Student: The target is a DUF7673 domain-containing protein from Pseudomonadota: MIPGTSATTPPQRRPVILHVSFDEAGAAIGRLLAIAMPPTRAAETGASWKVADFLLAWWNGDECGHFPIIHLCNVDAVIAEDMLTIMAYLAQESTTYADAWGYRDAMGDLWVRYRGDPAEAV
The starting antibody Fv is: VH: QVQLVQSGAEVKKPGASVKVSCKASGYTYTEGLAHWVRQAPGQGLEWMGYIYLSIGVTNYHQNFKDRVTMTRDTSISTAYMELSRLRSDDTAVYYCARQDPSSDTGDAFDPWGQGTTVTVSS VL: DIVMSQSPSSLSASVGDRVTITCKSSQSLYNDKEKKNALAWYQQKPGKSPKLLIYWASSRESGVPDRFSGSGSGTDFTLTISSLQPEDFATYYCQQSWDLFTFGQGTKLEIK

The two are predicted to dock like this:
């Protein structure tokens, strides 16, 4: 067959083990956002904080903090799977942020909740 | 001041669906949660569920899970609640309400829409 | 669901009276992280939507008269109106926010 036709070749990046679509990554981000920002403060858990650390480290790690990889062992398996789904998608792309799925405002809310002072107005 | 304005009264036959809208004015609608609460004539308040406005994630009370769909259109600052397979005991006033978990009022609902009367009769 | 039980179901009182409405939850609503109870009180006048009165069990919402106060912790909560006014004729609901959301069945306050 004709080798090297650019219309049929994948991106220049090496394929990852998991093939993750834009929609699959977006759904994983949405599920994680819901865990990090439950409707009530009583529903916040240690997983909520770890998920927030993960999302903020991705969004802007230099200013938003870090995610220790060991925390993958300290969340439920379904949460860890969503984290890995996002990381697998990112390994396919050179630069992609939650903003690409329209989650910019949600990430801003997350930042205020976990890095800002939620009681600042009081 | 945020104000929630709901769509007008509806009269439906059993088996039909109803879709109620809730439009926010005077504030950006992309933050917090929209809740739906109904009140049958002479009865108390019954929480139906929420939609997280920035991410579109929903959570429905078990009593409505099979029949309710909550959506939003952030471009027109509007949340929607659709209830299908209507029965006569779905006759009620349906309220939308806003929650901002980052505010001083935290978990509480403020403000509320004016309510939408849905009457289901054969 | 957390069960919220209000008492009394209805109450008749005169203008100027002190009235007390209680709300009991089937489990503790005290949030150790926030140092607050996940409970709110709403007022609903006939034909109107509910209005937030009290959040975090004891914090009064802006514009709510000083005669309204909330107290209690854990499973037992009280809404007090220190001097009943004619405009306080309404139904009052408590709401838990510990595990999703549940309203009490309501307390109808009637003027004698």
């Amino acid at each position: 067959m004709i080798p090297g036709t650019s219309a049929t070749t994948p991106p220049q990046r090496r394929p990852v083990i998991l093939h993750v679509s834009f929609d699959e990554a977006g759904a994983a981000i949405g599920r994680l956002l819901a865990i990090a920002m439950p409707p009530t403060r009583a529903a916040e858990t240690g997983a909520s904080w770890k998920v927030a650390d993960f999302l903020l480290a991705w969004w802007n790690g230099d200013e938003c903090g870090h995610f220790p990889i060991i925390h993958l062992c300290n969340v439920d398996a379904v949460i860890a799977e969503d984290m890995l789904t996002i990381m697998a998608y990112l390994a396919q792309e050179s630069t992609t942020y939650a903003d690409a799925w329209g989650y910019r405002d949600a990430m801003g809310d997350l930042w205020v909740r976990y890095r800002g002072d939620p009681a600042e107005a009081v | 001041q945020v104000q929630l304005v709901q769509s007008g009264a509806e009269v439906k036959k059993p088996g039909a669906s109803v879709k109620v809208s809730c439009k926010a004015s005077g504030y950006t609608y992309t933050e917090g949660l929209a809740h739906w609460v109904r009140q049958a004539p002479g009865q108390g308040l019954e929480w139906m569920g929420y939609i997280y406005l920035s991410i579109g994630v929903t959570n429905y009370h078990q009593n409505f899970k099979d029949r309710v769909t909550m959506t939003r259109d952030t471009s027109i600052s509007t949340a929607y609640m659709e209830l299908s397979r209507l029965r006569s005991d779905d006759t009620a006033v349906y309220y939308c309400a806003r929650q901002d978990p980052s505010s001083d009022t935290g978990d509480a609902f403020d403000p509320w829409g004016q309510g939408t009367t849905v009457t289901v009769s054969s | 669901d957390i069960v919220m039980s209000q008492s009394p179901s209805s109450l008749s009182a005169s203008v100027g009276d002190r009235v007390t409405i209680t709300c009991k939850s089937s489990q503790s609503l005290y949030n150790d992280k926030e140092k607050k109870n996940a409970l709110a009180w709403y007022q609903q006048k006939p034909g109107k939507s509910p209005k937030l009165l009290i959040y975090w069990a004891s914090s009064r919402e802006s514009g709510v008269p000083d005669r309204f106060s909330g107290s209690g912790s854990g499973t037992d909560f009280t809404l007090t109106i220190s001097s009943l006014q004619p405009e306080d004729f309404a139904t009052y609901y408590c709401q838990q926010s510990w595990d999703l959301f549940t309203f009490g069945q309501g307390t109808k306050l009637e003027i004698k």
All structures and changes in binding here are computed, not measured.

The first candidate has H:Ser54→Thr and H:Ile55→Val, numbering sequentially along the heavy (H:) and light (L:) chains and leaving target residues unprefixed. In CDR-H2, the serine grazes Gly102, Tyr103, Ala106 and Asp109, while the isoleucine rests against Leu33, Ala34 and Tyr103. Which way does binding move?

Tutor: Predicted binding hardly moves, so the start remains the running best. Threonine meets Tyr103, and valine meets Gly30, Leu33 and Tyr103, apparently an even trade.

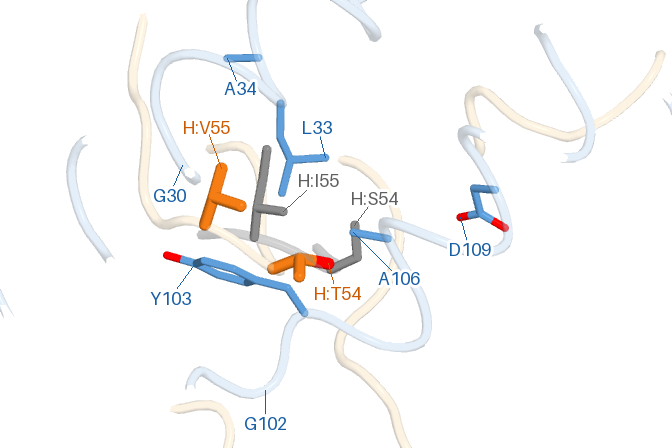
H:Ser54→Thr and H:Ile55→Val near Leu33, Ala34 and Tyr103, with old side chains gray, new ones orange and target residues blue. In every panel, a dashed line is a polar contact in that particular model; the text goes by what most predictions agree on, which may be fewer bonds.

Student: H:Tyr52 lies against Met37 and hydrogen-bonds to its backbone, while H:Ser103 in CDR-H3 has no stable contact. Do H:Tyr52→Asn and H:Ser103→Arg make the binder stickier?

Tutor: Yes, it is predicted to be far stickier, and becomes the running best. Asparagine only brushes Met37 and arginine finds no steady partner, but the binder shifts, bringing H:Thr30 against Asp109 and Val112. Removing the bulky ring may permit this, though neither substitution is tested alone.

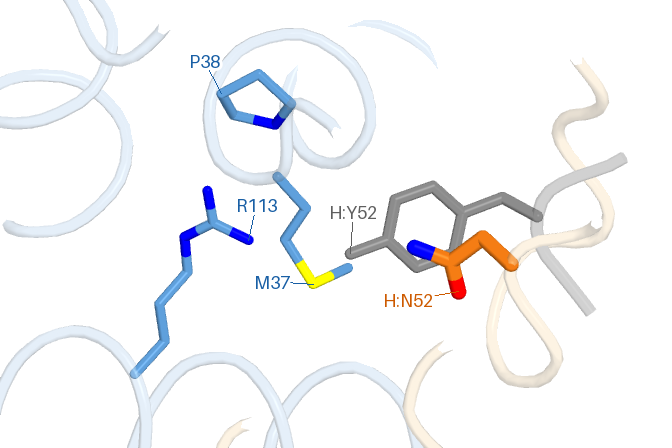
H:Tyr52→Asn near Met37, Pro38 and Arg113.

Student: H:Glu31 in CDR-H1 now sits against the like-charged Asp105, its backbone bonded to Asp109. H:Ser54 touches Asp105 and Ala106 and hydrogen-bonds to Asp109, and H:Ser102 skims Val112 and Glu120. Keep or cut H:Glu31→Phe, H:Ser54→Thr and H:Ser102→Gly?

Tutor: Cut; modelled binding is far worse. The pose shifts, with phenylalanine on Leu33, Met37 and Ala106, and threonine on Tyr103. Several hydrogen bonds to Asp109 disappear, which probably contributes.

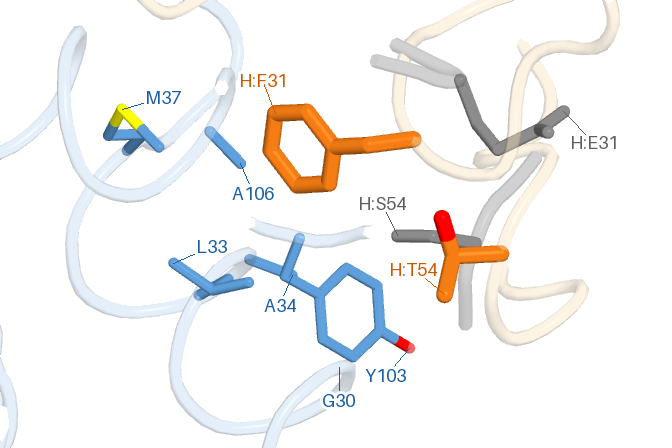
H:Glu31→Phe and H:Ser54→Thr near Leu33, Met37 and Tyr103, with the old binder laid onto the new pose.

Student: Starting from those same contacts, how do H:Glu31→Asp and H:Ser54→Glu affect complex formation?

Tutor: It is predicted to be strongly disfavoured. No reliable pose emerges, so repulsion between the added carboxylate and the acidic Asp105 and Asp109 is only a plausible guess.

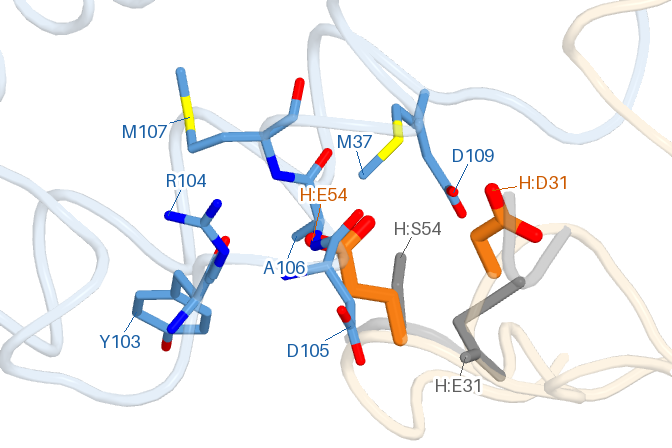
H:Glu31→Asp and H:Ser54→Glu laid onto the earlier pose, near Asp105 and Asp109.

Student: H:Asn52 brushes Met37, H:Pro101 grazes Val112, and L:Trp56 in CDR-L2 leans on Arg41. Do H:Asn52→Ile, H:Pro101→Trp and L:Trp56→Glu weaken or strengthen the grip?

Tutor: They strengthen the predicted grip, and all three carry forward. Isoleucine settles on Met37, and the new tryptophan spans Met37, Asp109 and Arg113. This packing seems to outweigh losing both the L:Trp56 contact and the salt bridge from L:Glu34 to Arg41.

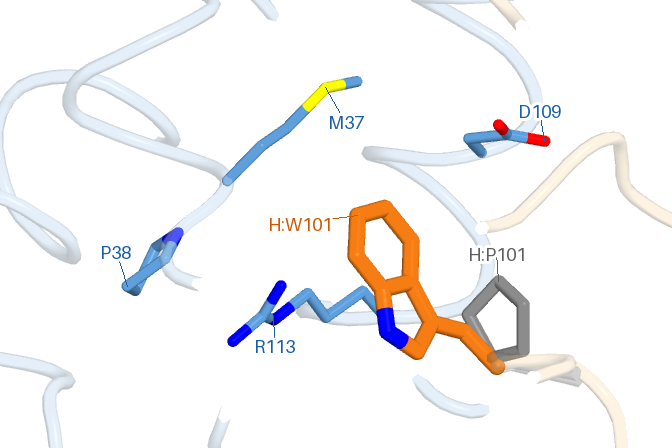
H:Pro101→Trp near Met37, Asp109 and Arg113.

Student: With that packing in place and H:Glu31 still near Asp105, what do H:Glu31→Phe, H:Ile52→Asp and H:Trp101→Val do to affinity?

Tutor: They lower computed affinity sharply. Phenylalanine meets Asp105, valine retains Met37 and Asp109 but misses Arg113, and aspartate scarcely reaches Met37. A charge probably suits that greasy methionine poorly.

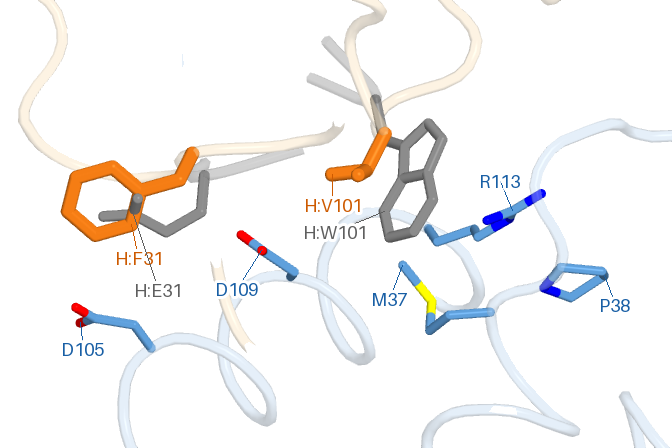
H:Trp101→Val and H:Glu31→Phe near Met37, Asp105 and Asp109.

Student: H:Ile55 nestles among Leu33, Ala34, Met37 and Tyr103. H:Asp107 touches Thr40 and hydrogen-bonds to the Arg41 backbone. Which direction does binding take with H:Ile55→Asn and H:Asp107→Ser?

Tutor: Steeply downward in the prediction. There is no trustworthy pose to inspect, but asparagine may suit the hydrophobic patch badly, and serine may be too short to hold the target loop.

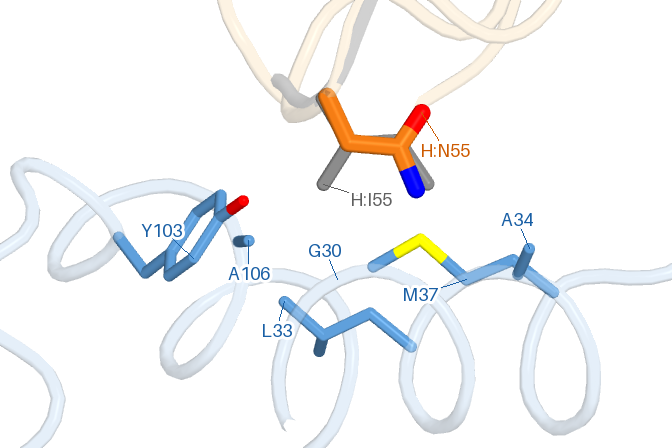
H:Ile55→Asn laid onto the earlier pose, near Leu33, Met37 and Tyr103.

Student: H:Tyr29 touches Val112, and H:Gln99 hydrogen-bonds to the Pro39 backbone. Is the binder stickier with H:Tyr29→Leu and H:Gln99→Phe?

Tutor: No, it is expected to be less sticky. Neither replacement keeps a stable contact, and phenylalanine's ring cannot supply that hydrogen bond. Either loss could matter.

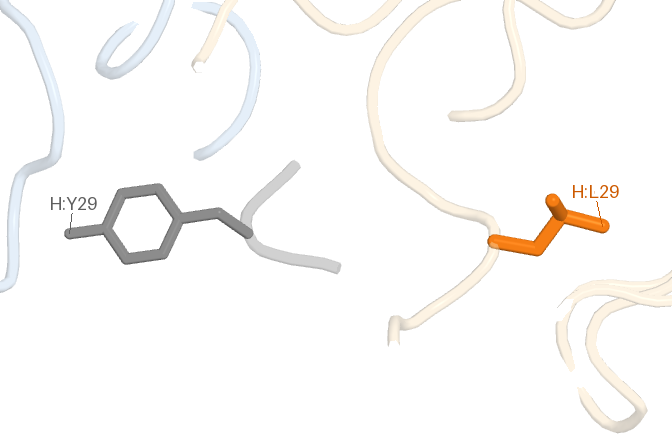
H:Tyr29→Leu, with the old binder laid onto the new pose and no target residue close enough to draw.

Student: H:Glu31 still neighbours Asp105 and Asp109, and H:Ile55 occupies its hydrophobic patch. What is your call on H:Glu31→Lys and H:Ile55→Met?

Tutor: Cut; predicted binding worsens. Lysine only skims Asp109 and Val112, forming no salt bridge, while methionine trades Ala34 and Tyr103 for Ala106. The flexible methionine may fit less snugly than branched isoleucine.

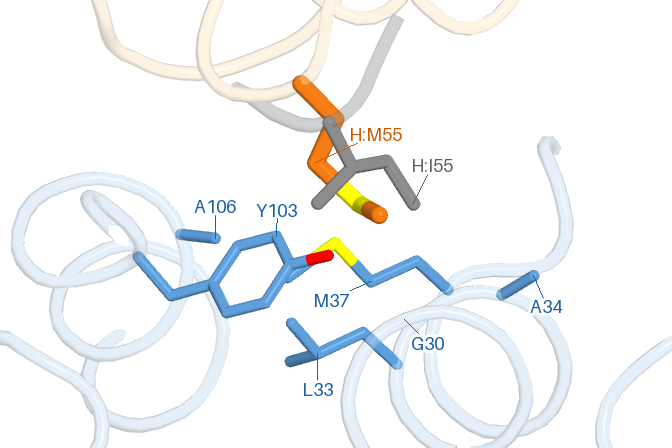
H:Ile55→Met near Leu33, Met37, Tyr103 and Ala106.

Student: How does complex formation respond to H:Glu31→Arg, beside those same aspartates, together with H:Asp100→Gly, where the old residue has no lasting contact?

Tutor: It is predicted to be favoured, making this the running best. Arginine forms a salt bridge with Asp105 and lies along Gly108 and Asp109. Glycine makes no stable contact, but H:Trp101 gains a hydrogen bond to Asp109, and the H:Ser102 backbone gains one to Arg41. Better charge matching and a more pliable CDR-H3 could both help.

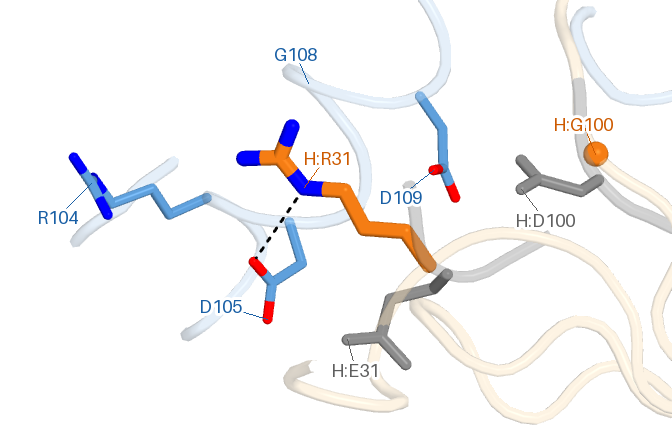
H:Glu31→Arg and H:Asp100→Gly near Asp105, Gly108 and Asp109.

Student: H:Trp101 now covers Met37, Asp109, Val112 and Arg113. H:Arg103 reaches Arg41, Trp49 and the Arg113 backbone, and pairs with Glu44. L:Phe101 in CDR-L3 rests on Pro39 and Thr40. Do H:Trp101→Val, H:Arg103→Thr and L:Phe101→Tyr tighten or loosen the grip?

Tutor: They greatly loosen the modelled grip. Valine retains Asp109 and Val112, and tyrosine touches Thr40 and bonds to the Pro39 backbone, but threonine merely grazes Arg41. Losing the arginine's network is a likely cause, though it is not isolated.

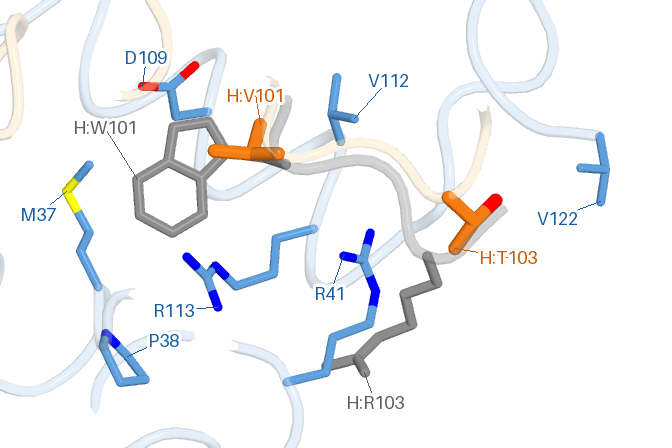
H:Trp101→Val and H:Arg103→Thr near Arg41, Asp109 and Arg113.

Student: L:Ser97 lightly touches Thr40 and Ala42. What happens to affinity with L:Ser97→Tyr plus H:Trp101→His, replacing that same broad ring?

Tutor: Predicted affinity falls. Tyrosine remains peripheral, histidine holds only Val112, and H:Arg103 loses its salt bridge to Glu44. The damage may thus spread along CDR-H3.

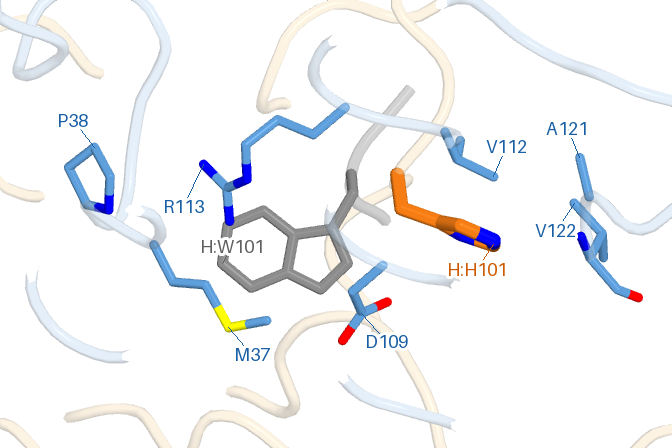
H:Trp101→His near Met37, Asp109, Val112 and Arg113.

Student: H:Arg31 pairs with Asp105, H:Trp101 has its wide footprint, and L:Asp32 has no steady partner. Where does binding go with H:Arg31→Phe, H:Trp101→Val and L:Asp32→Glu?

Tutor: It is computed to stay about level, so the running best stands. Phenylalanine lies on Asp105 with a backbone bond to Asp109. Valine touches Asp109 and Val112 with a backbone bond to Arg41, and glutamate stays unengaged. These bonds may compensate, so neither H:Arg31 nor H:Trp101 looks indispensable.

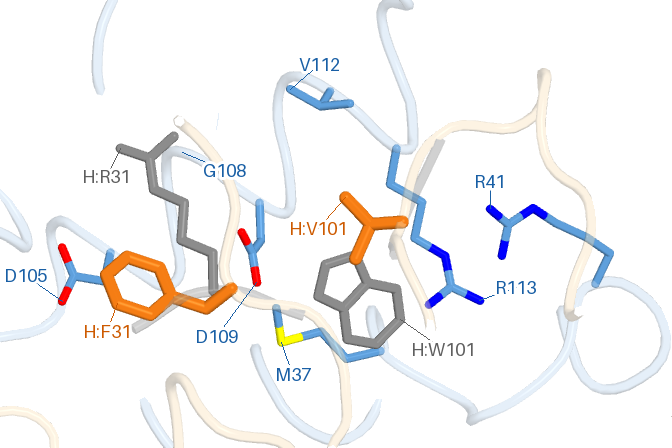
H:Trp101→Val and H:Arg31→Phe near Arg41, Asp105, Asp109 and Val112.

Student: H:Tyr50 rests on Pro39, H:Ile55 on Leu33, Met37 and Tyr103, and H:Asp107 holds Thr40 and the Arg41 backbone. Do H:Tyr50→Phe, H:Ile55→Met and H:Asp107→Val make it stickier?

Tutor: No, far less sticky, by prediction. Phenylalanine keeps Pro39, methionine swaps Tyr103 for Ala106, and valine loses the bond to Arg41. The latter two changes seem the likelier causes.

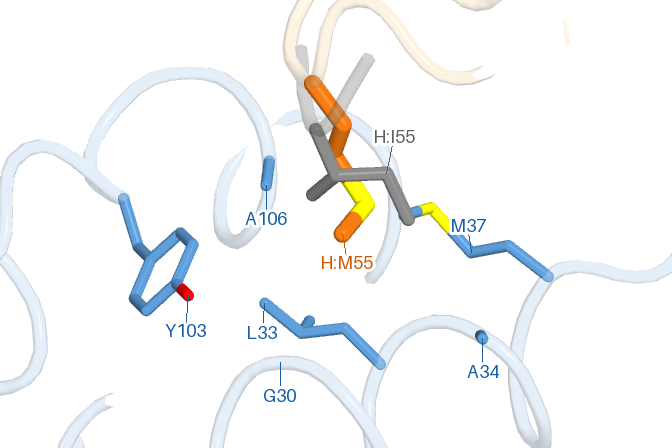
H:Ile55→Met beside Leu33, Met37, Tyr103 and Ala106.

Student: With H:Tyr50 on Pro39 and H:Ile52 on Met37, would you keep or cut H:Tyr50→Trp and H:Ile52→Leu?

Tutor: Cut; expected binding is much worse. Both replacements keep their partners, while H:Arg31 switches its salt bridge from Asp105 to Asp109. The contacts do not explain so large a drop.

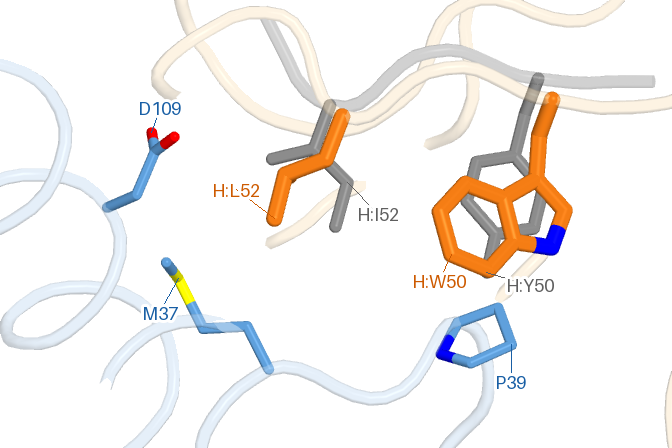
H:Ile52→Leu and H:Tyr50→Trp near Met37, Pro39 and Asp109.

Student: Which design is best overall?

Tutor: The one carrying H:Glu31→Arg, H:Tyr52→Ile, H:Asp100→Gly, H:Pro101→Trp, H:Ser103→Arg and L:Trp56→Glu. It is predicted to bind far better than the start, with a confidently modelled interface.
Its sequence is: VH: QVQLVQSGAEVKKPGASVKVSCKASGYTYTRGLAHWVRQAPGQGLEWMGYIILSIGVTNYHQNFKDRVTMTRDTSISTAYMELSRLRSDDTAVYYCARQGWSRDTGDAFDPWGQGTTVTVSS VL: DIVMSQSPSSLSASVGDRVTITCKSSQSLYNDKEKKNALAWYQQKPGKSPKLLIYEASSRESGVPDRFSGSGSGTDFTLTISSLQPEDFATYYCQQSWDLFTFGQGTKLEIK

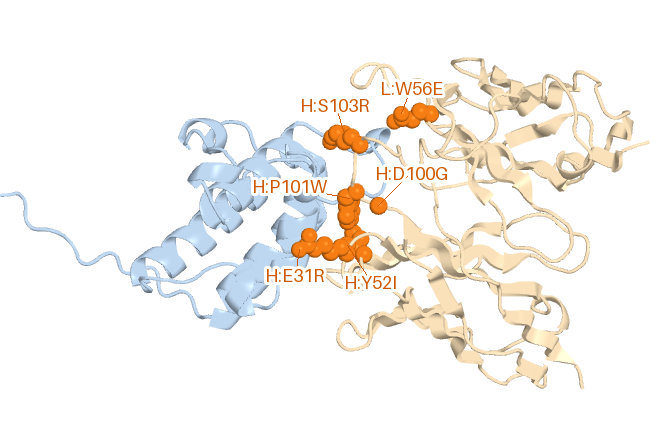
The final complex, with the target pale blue, the binder pale orange and side chains that differ from the start as orange spheres.

Student: What does this target want from a binder?

Tutor: The predictions favour branched hydrophobic side chains, H:Ile52 and H:Ile55, on the patch around Leu33, Met37 and Tyr103. Along the acidic helix bearing Asp105 and Asp109, they favour the small H:Ser54, with H:Arg31 and H:Trp101, although phenylalanine and valine together can stand in for the latter two. The target loop from Pro39 to Glu44 suits aromatic packing from H:Tyr50 and L:Phe101, hydrogen bonds to its backbone from H:Gln99 and H:Asp107, and a salt bridge from H:Arg103.

They argue against acids at H:52 or H:54, asparagine or methionine at H:55, and removing those polar links to the loop. Because every candidate combines substitutions, each single-position preference remains an inference.